User: A leucine on one of the target's helices sits in the middle of this site, touched by both a tyrosine and a leucine of the binder. What can substitutions do around it? The target is a pyridoxamine 5'-phosphate oxidase family protein from an Acidimicrobiia bacterium.

Target: MEPITKAQCQRLLAEEPVGHLAVIADDEPYVTPISFVHMNDAVYLRTGPGRRLTALLAGGRCCIEVSRYSNEQGDWESVLVFGTAEVVEESGEEADAIGLLLVKYRNVFGSALAFSRPTPLAPQEVVVKVPIDEMSGRSSGAGFAPRTRPGRL

Starting nanobody: QVQLVESGGGLVQAGDSLTLSCAASGRTSSIKIMGWFRQHPGKEREFVASIIWSDGSTYYADSVKGRFTISRDDVKNMVYLQMNSLKPEDTAVYYCAASDKYRSLRDSRSYDYWGQGTQVTVSS

Predicted structure:
């Protein structure tokens, strides 16, 4: 398996619809699927109240995994992103993140892979930002061809 | 628009227990997070414990973990801090705090509403 470049990691973050967010909740690993966007060296997601949000607000380090795999070719790529989450409070940054989420996921047809629909932010939801403090990626060596639009399937 | 009133402070001996109470009134339906902070003489407020109102999830400063317990009564809009195995280092003014937004639990700047404080003194 081979390391991949920062540009290849960023492409995976832009194109893949499913990430997995790992947090420490009640002193245990807790992993949930997320819809997300990459913007300004950070990963953004929307979330409501629950174990995930509690762990994020506690300020612990978290990890986001994004991968894709071709069964036919046996090729894969994966990226790990580490950071400490913050709630986005600035309205312009919040609107930018929501807009990018809406664009990325508006064309996910019939897919169970979108874990939040492209809808307006609900009153109890917040936008969470994970500034990237470490990012690394690996591949089977062949990699994947770039897609024409981020987040399309 | 949220008012917080602490009670239950006092003078105790090292090793004793004490329970602080915080009553919330006003627009209490908007509260998302409540917590306890403390302030030692000449120092900034430091985080003690917090609770997320919707599901009762709790978080503690390392210095009090295992000794202090935060809890709530969401019918009465009360938050409690049970303090066990008290040490002289726990001597401080204890403040109840609340936020109507989801924000960092440990940062005092995340909290919009504060009580007047209650003194806890632990003698050796």
């Amino acid at each position: 398996m081979e390391p991949i470049t920062k540009a290849q990691c960023q492409r995976l973050l832009a194109e893949e619809p499913v990430g997995h967010l790992a947090v420490i909740a009640d002193d245990e690993p807790y992993v949930t699927p997320i819809s997300f966007v990459h913007m300004n060296d950070a990963v953004y997601l929307r979330t409501g109240p629950g174990r995930r949000l509690t762990a994020l607000l506690a300020g612990g380090r978290c990890c986001i995994e994004v991968s894709r795999y071709s069964n036919e070719q046996g090729d894969w790529e994966s990226v790990l992103v580490f950071g400490t989450a913050e709630v986005v409070e600035e309205s312009g940054e919040e609107a930018d993140a929501i807009g990018l989420l809406l664009v990325k996921y508006r064309n996910v047809f019939g897919s169970a892979l979108a874990f939040s629909r492209p809808t307006p932010l609900a009153p109890q939801e917040v936008v969470v930002k994970v500034p990237i403090d470490e990012m690394s990626g690996r591949s089977s060596g062949a990699g994947f061809a770039p897609r024409t639009r981020p987040g399309r399937l | 628009q949220v008012q917080l009133v602490e009670s239950g402070g006092g003078l105790v001996q090292a090793g004793d227990s004490l329970t602080l109470s915080c009553a919330a009134s006003g627009r209490t339906s908007s509260i998302k997070i409540m917590g306890w902070f403390r302030q030692h003489p000449g120092k900034e407020r430091e985080f003690v414990a917090s609770i997320i109102w919707s599901d009762g999830s709790t978080y503690y400063a390392d210095s009090v973990k295992g000794r202090f317990t935060i809890s709530r009564d969401d019918v009465k809009n009360m938050v409690y801090l049970q303090m066990n195995s008290l040490k002289p280092e726990d001597t401080a003014v204890y403040y109840c705090a609340a936020s109507d937004k989801y924000r960092s639990l440990r940062d005092s700047r995340s909290y919009d509403y504060w009580g007047q404080g209650t003194q806890v003194t632990v003698s050796s």

Advisor: All structures and outcomes here are computed, and none has been checked by experiment. Numbering runs sequentially along each chain, without an antibody scheme.

That leucine is target L57. From the binder's CDR3, Y102 rests on target L53, L57 and V126, L105 forms a backbone-to-backbone hydrogen bond with L57, and R103 makes a salt bridge to target E89. From CDR2, I52 and S57 lie against target T54, and Y59 against target A58. Each trial modifies the baseline, meaning the best design so far.

User: Does S104->Y make this a weaker binder?

Advisor: Not weaker; it is predicted to be far stronger. In CDR3, S104 only grazes target L57. Tyrosine lies against target L57, G59 and A85 and hydrogen-bonds to the A85 backbone, so it probably fills space that serine leaves empty. Binder D55 also gains a hydrogen bond to the backbone of target G50. Y104 enters the baseline.

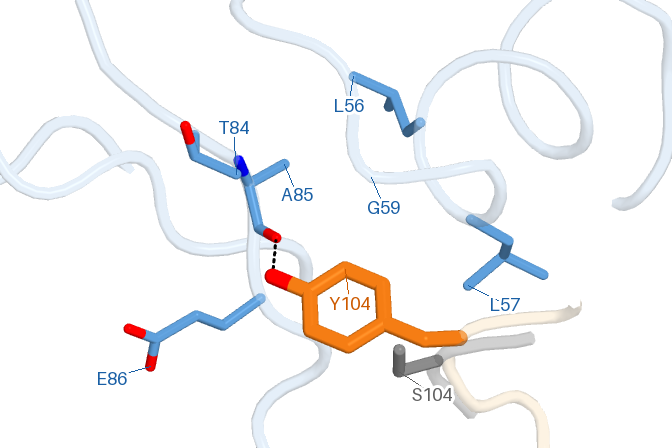
S104->Y beside target L57, G59 and A85, with the old side chain gray, the new one orange and target residues blue. Throughout, dashed lines are the polar contacts of just the one model drawn; the description keeps to bonds found in a majority of the models.

User: I'm worried S57->G + Y104->W might wreck binding. Should I be?

Advisor: Yes, binding is predicted to worsen. Glycine gives up most of serine's contact with target T54. Tryptophan keeps target L57 and the bond to the A85 backbone, but rests on T84 instead of G59 and A85. Either substitution could be responsible, and neither is kept.

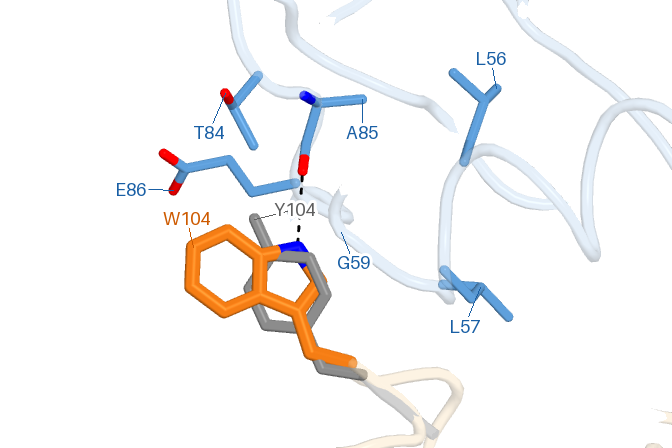
Y104->W near target L57, T84 and A85.

User: Is binding preserved with Y104->F?

Advisor: No, it's greatly reduced in the prediction. Phenylalanine still covers target L57, G59 and A85, and reaches E86, but the hydrogen bond to A85 disappears. So does a baseline bond between binder Y102 and target Q124. Only a hydroxyl has been removed, which suggests that it anchors the ring. Tyrosine stays.

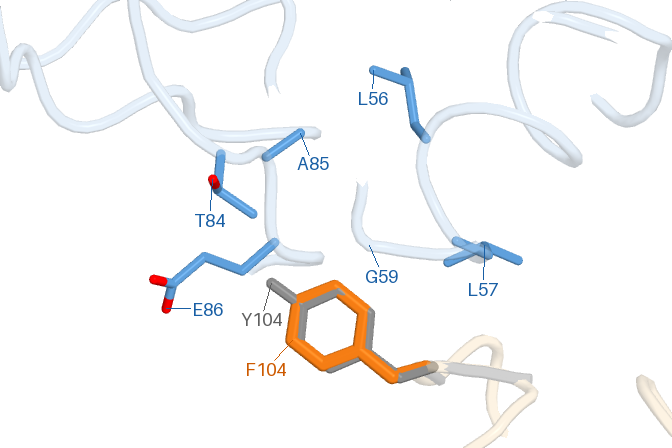
Y104->F among target L57, G59, A85 and E86.

User: What's the likely effect of S57->L + Y102->M?

Advisor: A large predicted loss in binding. Leucine adds contact with target G50 while keeping T54. Methionine preserves the hydrophobic contacts with target L53, L57 and V126 but loses Q124, hydrogen bond included. That is a plausible cause, though the leucine may contribute. The baseline stands.

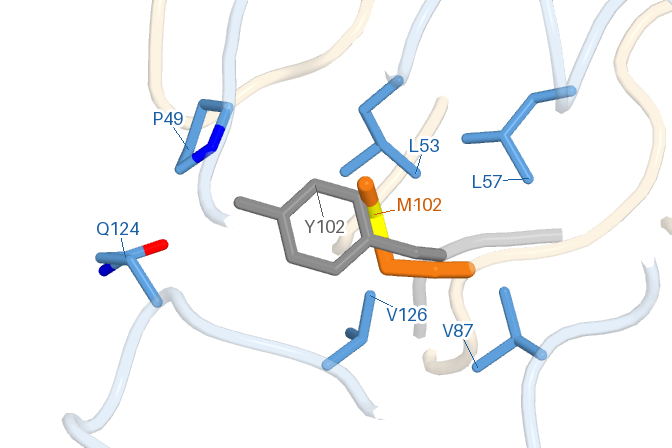
Y102->M beside target L53, L57, Q124 and V126.

User: Is complex formation favoured or disfavoured by I52->L + R106->I?

Advisor: Disfavoured, in the model. Leucine shifts from target T54 to P49 and L53. In CDR3, R106 hydrogen-bonds to the backbone of target A58, whereas isoleucine has no polar side chain and only brushes that residue. With two contacts disturbed, the cost can't be divided. Both are dropped.

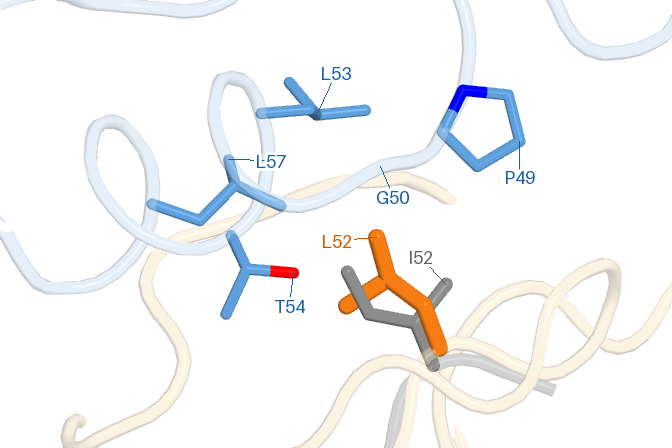
I52->L near target P49, L53 and T54.

User: Does R106->E lose affinity?

Advisor: Yes, predicted affinity falls. Glutamate makes no lasting contact with the target. Target A58 lies at the end of a helix, where exposed backbone carbonyls tend to welcome a hydrogen-bond donor. Arginine can probably supply one, while a carboxylate cannot. R106 remains.

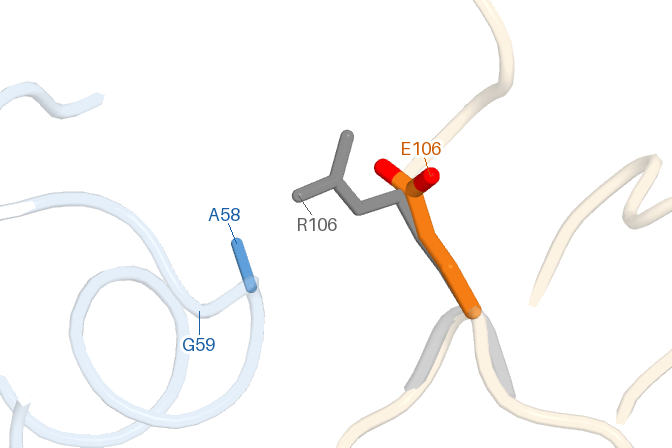
R106->E beside target A58 and G59.

User: Could you tell me whether I52->K + Y104->D weakens the binder?

Advisor: Yes, it is predicted to be far weaker. The model finds no reliable placement, so the new contacts are unknown. Charges replace the isoleucine on target T54 and the ring on target L57, and burying either could be costly. Neither carries forward.

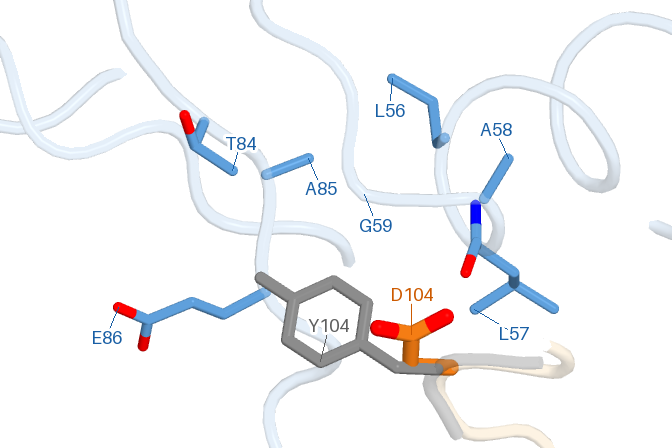
Y104->D laid onto the earlier design's pose, near target L57, G59 and A85.

User: Should I worry about K101->E?

Advisor: Yes, binding is predicted to worsen sharply. K101, in CDR3, makes only glancing contact with target E89, and glutamate has no stable contact at all. So small a change in contacts hardly explains the loss, but repulsion from the acidic E89 might. Lysine is retained.

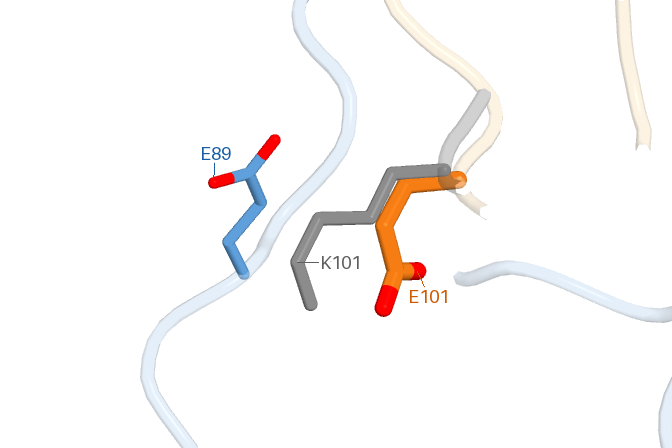
K101->E near target E89.

User: Does binding survive S54->D?

Advisor: No, the model has it much reduced. Binder S54, in CDR2, lightly touches target P49 and Q124. Aspartate presses on P49, and binder Y102 loses its hydrogen bond to Q124. A charge beside the proline, next to the already acidic binder D55, may unsettle this corner. The baseline is unchanged.

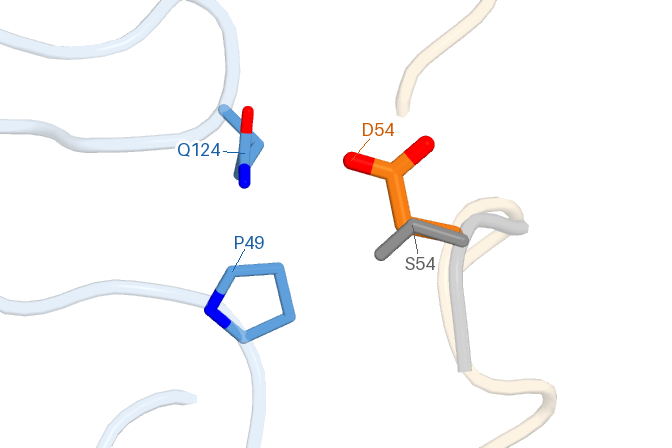
S54->D beside target P49 and Q124.

User: What should I expect from I52->V + Y104->S?

Advisor: Likely a large loss in binding. Valine still lies on target T54, and binder S54 settles against target P49. Serine at 104, however, gives up target G59 and A85 and scarcely reaches L57. This undoes the first trial's gain in contacts, though valine may add its own cost. Neither is adopted.

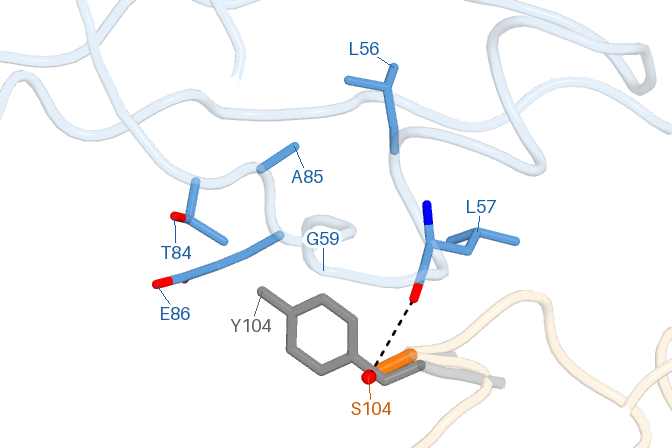
Y104->S near target L57, G59 and A85.

User: Does K32->I + Y102->W favour or disfavour the complex?

Advisor: It is strongly disfavoured in the prediction, with no trustworthy pose to inspect. K32, in CDR1, only skims target P123 and Q124, while Y102 sits among target L53, L57, Q124 and V126. Tryptophan may be too bulky there, but the lysine's removal could matter too. Both original residues stay.

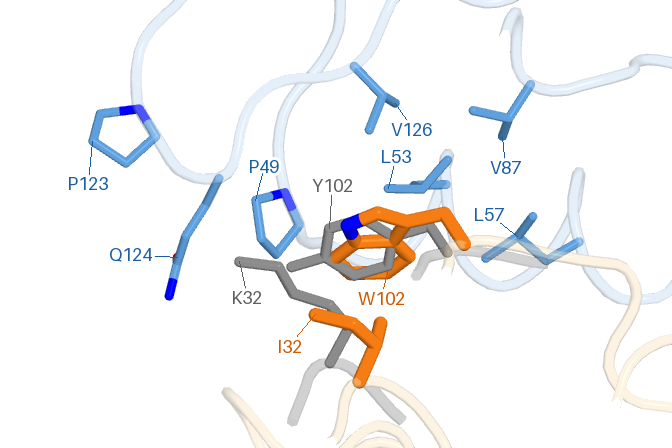
K32->I + Y102->W near target L53, L57, P123, Q124 and V126.

User: Does I52->V alone cost affinity?

Advisor: Yes, a great deal of predicted affinity is lost. Valine keeps the contact with target T54, yet the bond from binder Y102 to target Q124 vanishes. The local contacts don't explain this; isoleucine's extra carbon may help position the neighbouring loops. Valine could therefore also have contributed to the loss with Y104->S. I52 stays.

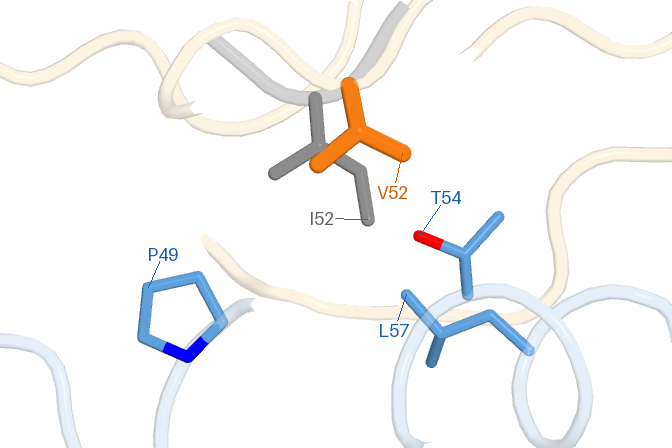
I52->V beside target P49, T54 and L57.

User: I was wondering whether S54->F + Y102->Q makes a weaker binder.

Advisor: Yes, a far weaker one by prediction, and its position on the target is uncertain. Phenylalanine might crowd target P49 and Q124. Glutamine can form hydrogen bonds but lacks a ring to cover target L53, L57 and V126. Their effects can't be separated, and the baseline holds.

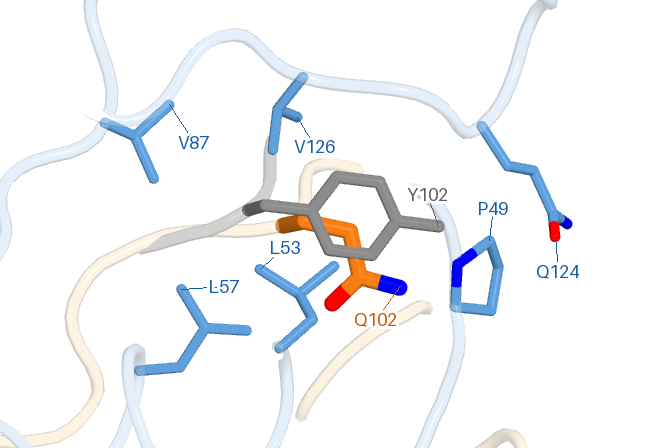
Y102->Q among target L53, L57, Q124 and V126.

User: Might S57->D + R106->H damage binding?

Advisor: No, it is predicted to enhance it. Aspartate keeps serine's contact with target T54 and adds a hydrogen bond to it, although binder I52 slips off T54. Histidine preserves the bond to the backbone of target A58, consistent with that position suiting a donor. Neither is tested alone, so the gain belongs to the pair, and both join the baseline.

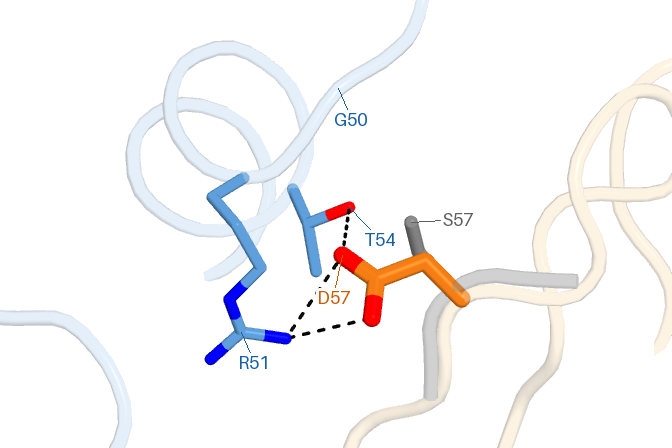
S57->D near target G50, R51 and T54.

User: Is binding maintained with Y59->N?

Advisor: No, it's predicted to drop steeply. Binder Y59 rests on target A58, whereas the shorter, polar asparagine only grazes T54 and A58. A broad ring probably covers that small methyl group much better. Y59 is kept.

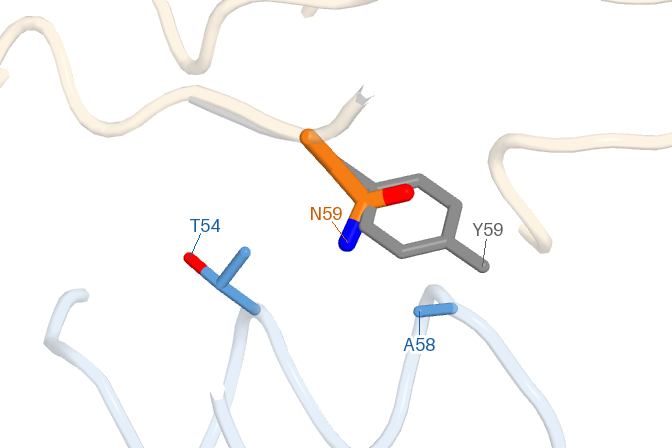
Y59->N beside target T54 and A58.

User: What is S54->A + D55->S likely to do?

Advisor: Likely a gain in binding. Alanine keeps the contact that binder S54 now has with target Q124 and adds P49. Serine at 55 gives up aspartate's bond to the target G50 backbone and also settles on P49. Binder D57 gains contact with G50 and loses its hydrogen bond to T54, so that bond seems dispensable. Small, neutral side chains may fit the proline more closely, though neither substitution can be credited alone. Both are kept.

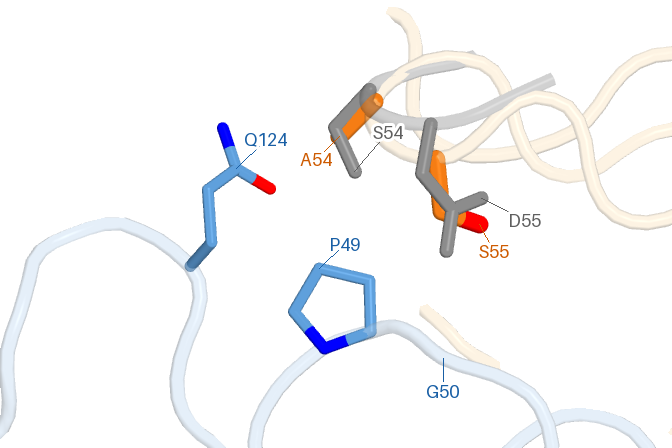
S54->A + D55->S beside target P49, G50 and Q124.

User: Which design comes out best overall?

Advisor: This last one, carrying S54->A + D55->S + S57->D + S104->Y + R106->H. It is predicted to bind far better than the start, with a confidently modelled interface. In it, binder I52 again touches target T54, and framework K65 forms a salt bridge with target D27.

Final nanobody: QVQLVESGGGLVQAGDSLTLSCAASGRTSSIKIMGWFRQHPGKEREFVASIIWASGDTYYADSVKGRFTISRDDVKNMVYLQMNSLKPEDTAVYYCAASDKYRYLHDSRSYDYWGQGTQVTVSS

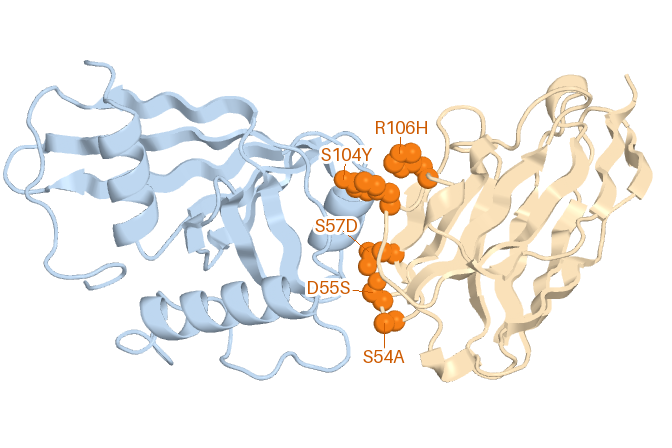
The final complex, with the target pale blue, the binder pale orange and side chains that differ from the start as orange spheres.

User: So what does this target want from a binder?

Advisor: The predictions favour a CDR3 that surrounds target L57 with Y102, Y104 and L105. Both tyrosines combine a ring with a hydrogen bond, Y102 to target Q124 and Y104 to the target A85 backbone. The evidence is clearest at 104, since 102 changes only in pairs. A donor such as histidine or arginine suits 106, facing target A58, and K101 and R103 provide positive charge near target E89. R103 and L105 are never varied.

In CDR2, the predictions favour isoleucine at 52, small neutral residues at 54 and 55 against target P49, and a ring at 59 over target A58. Aspartate at 57, beside target T54, does well in combination with H106.

They argue against acidic residues at binder positions 54, 101 and 106, against shortening I52 or Y59, and against removing the hydroxyl of Y104.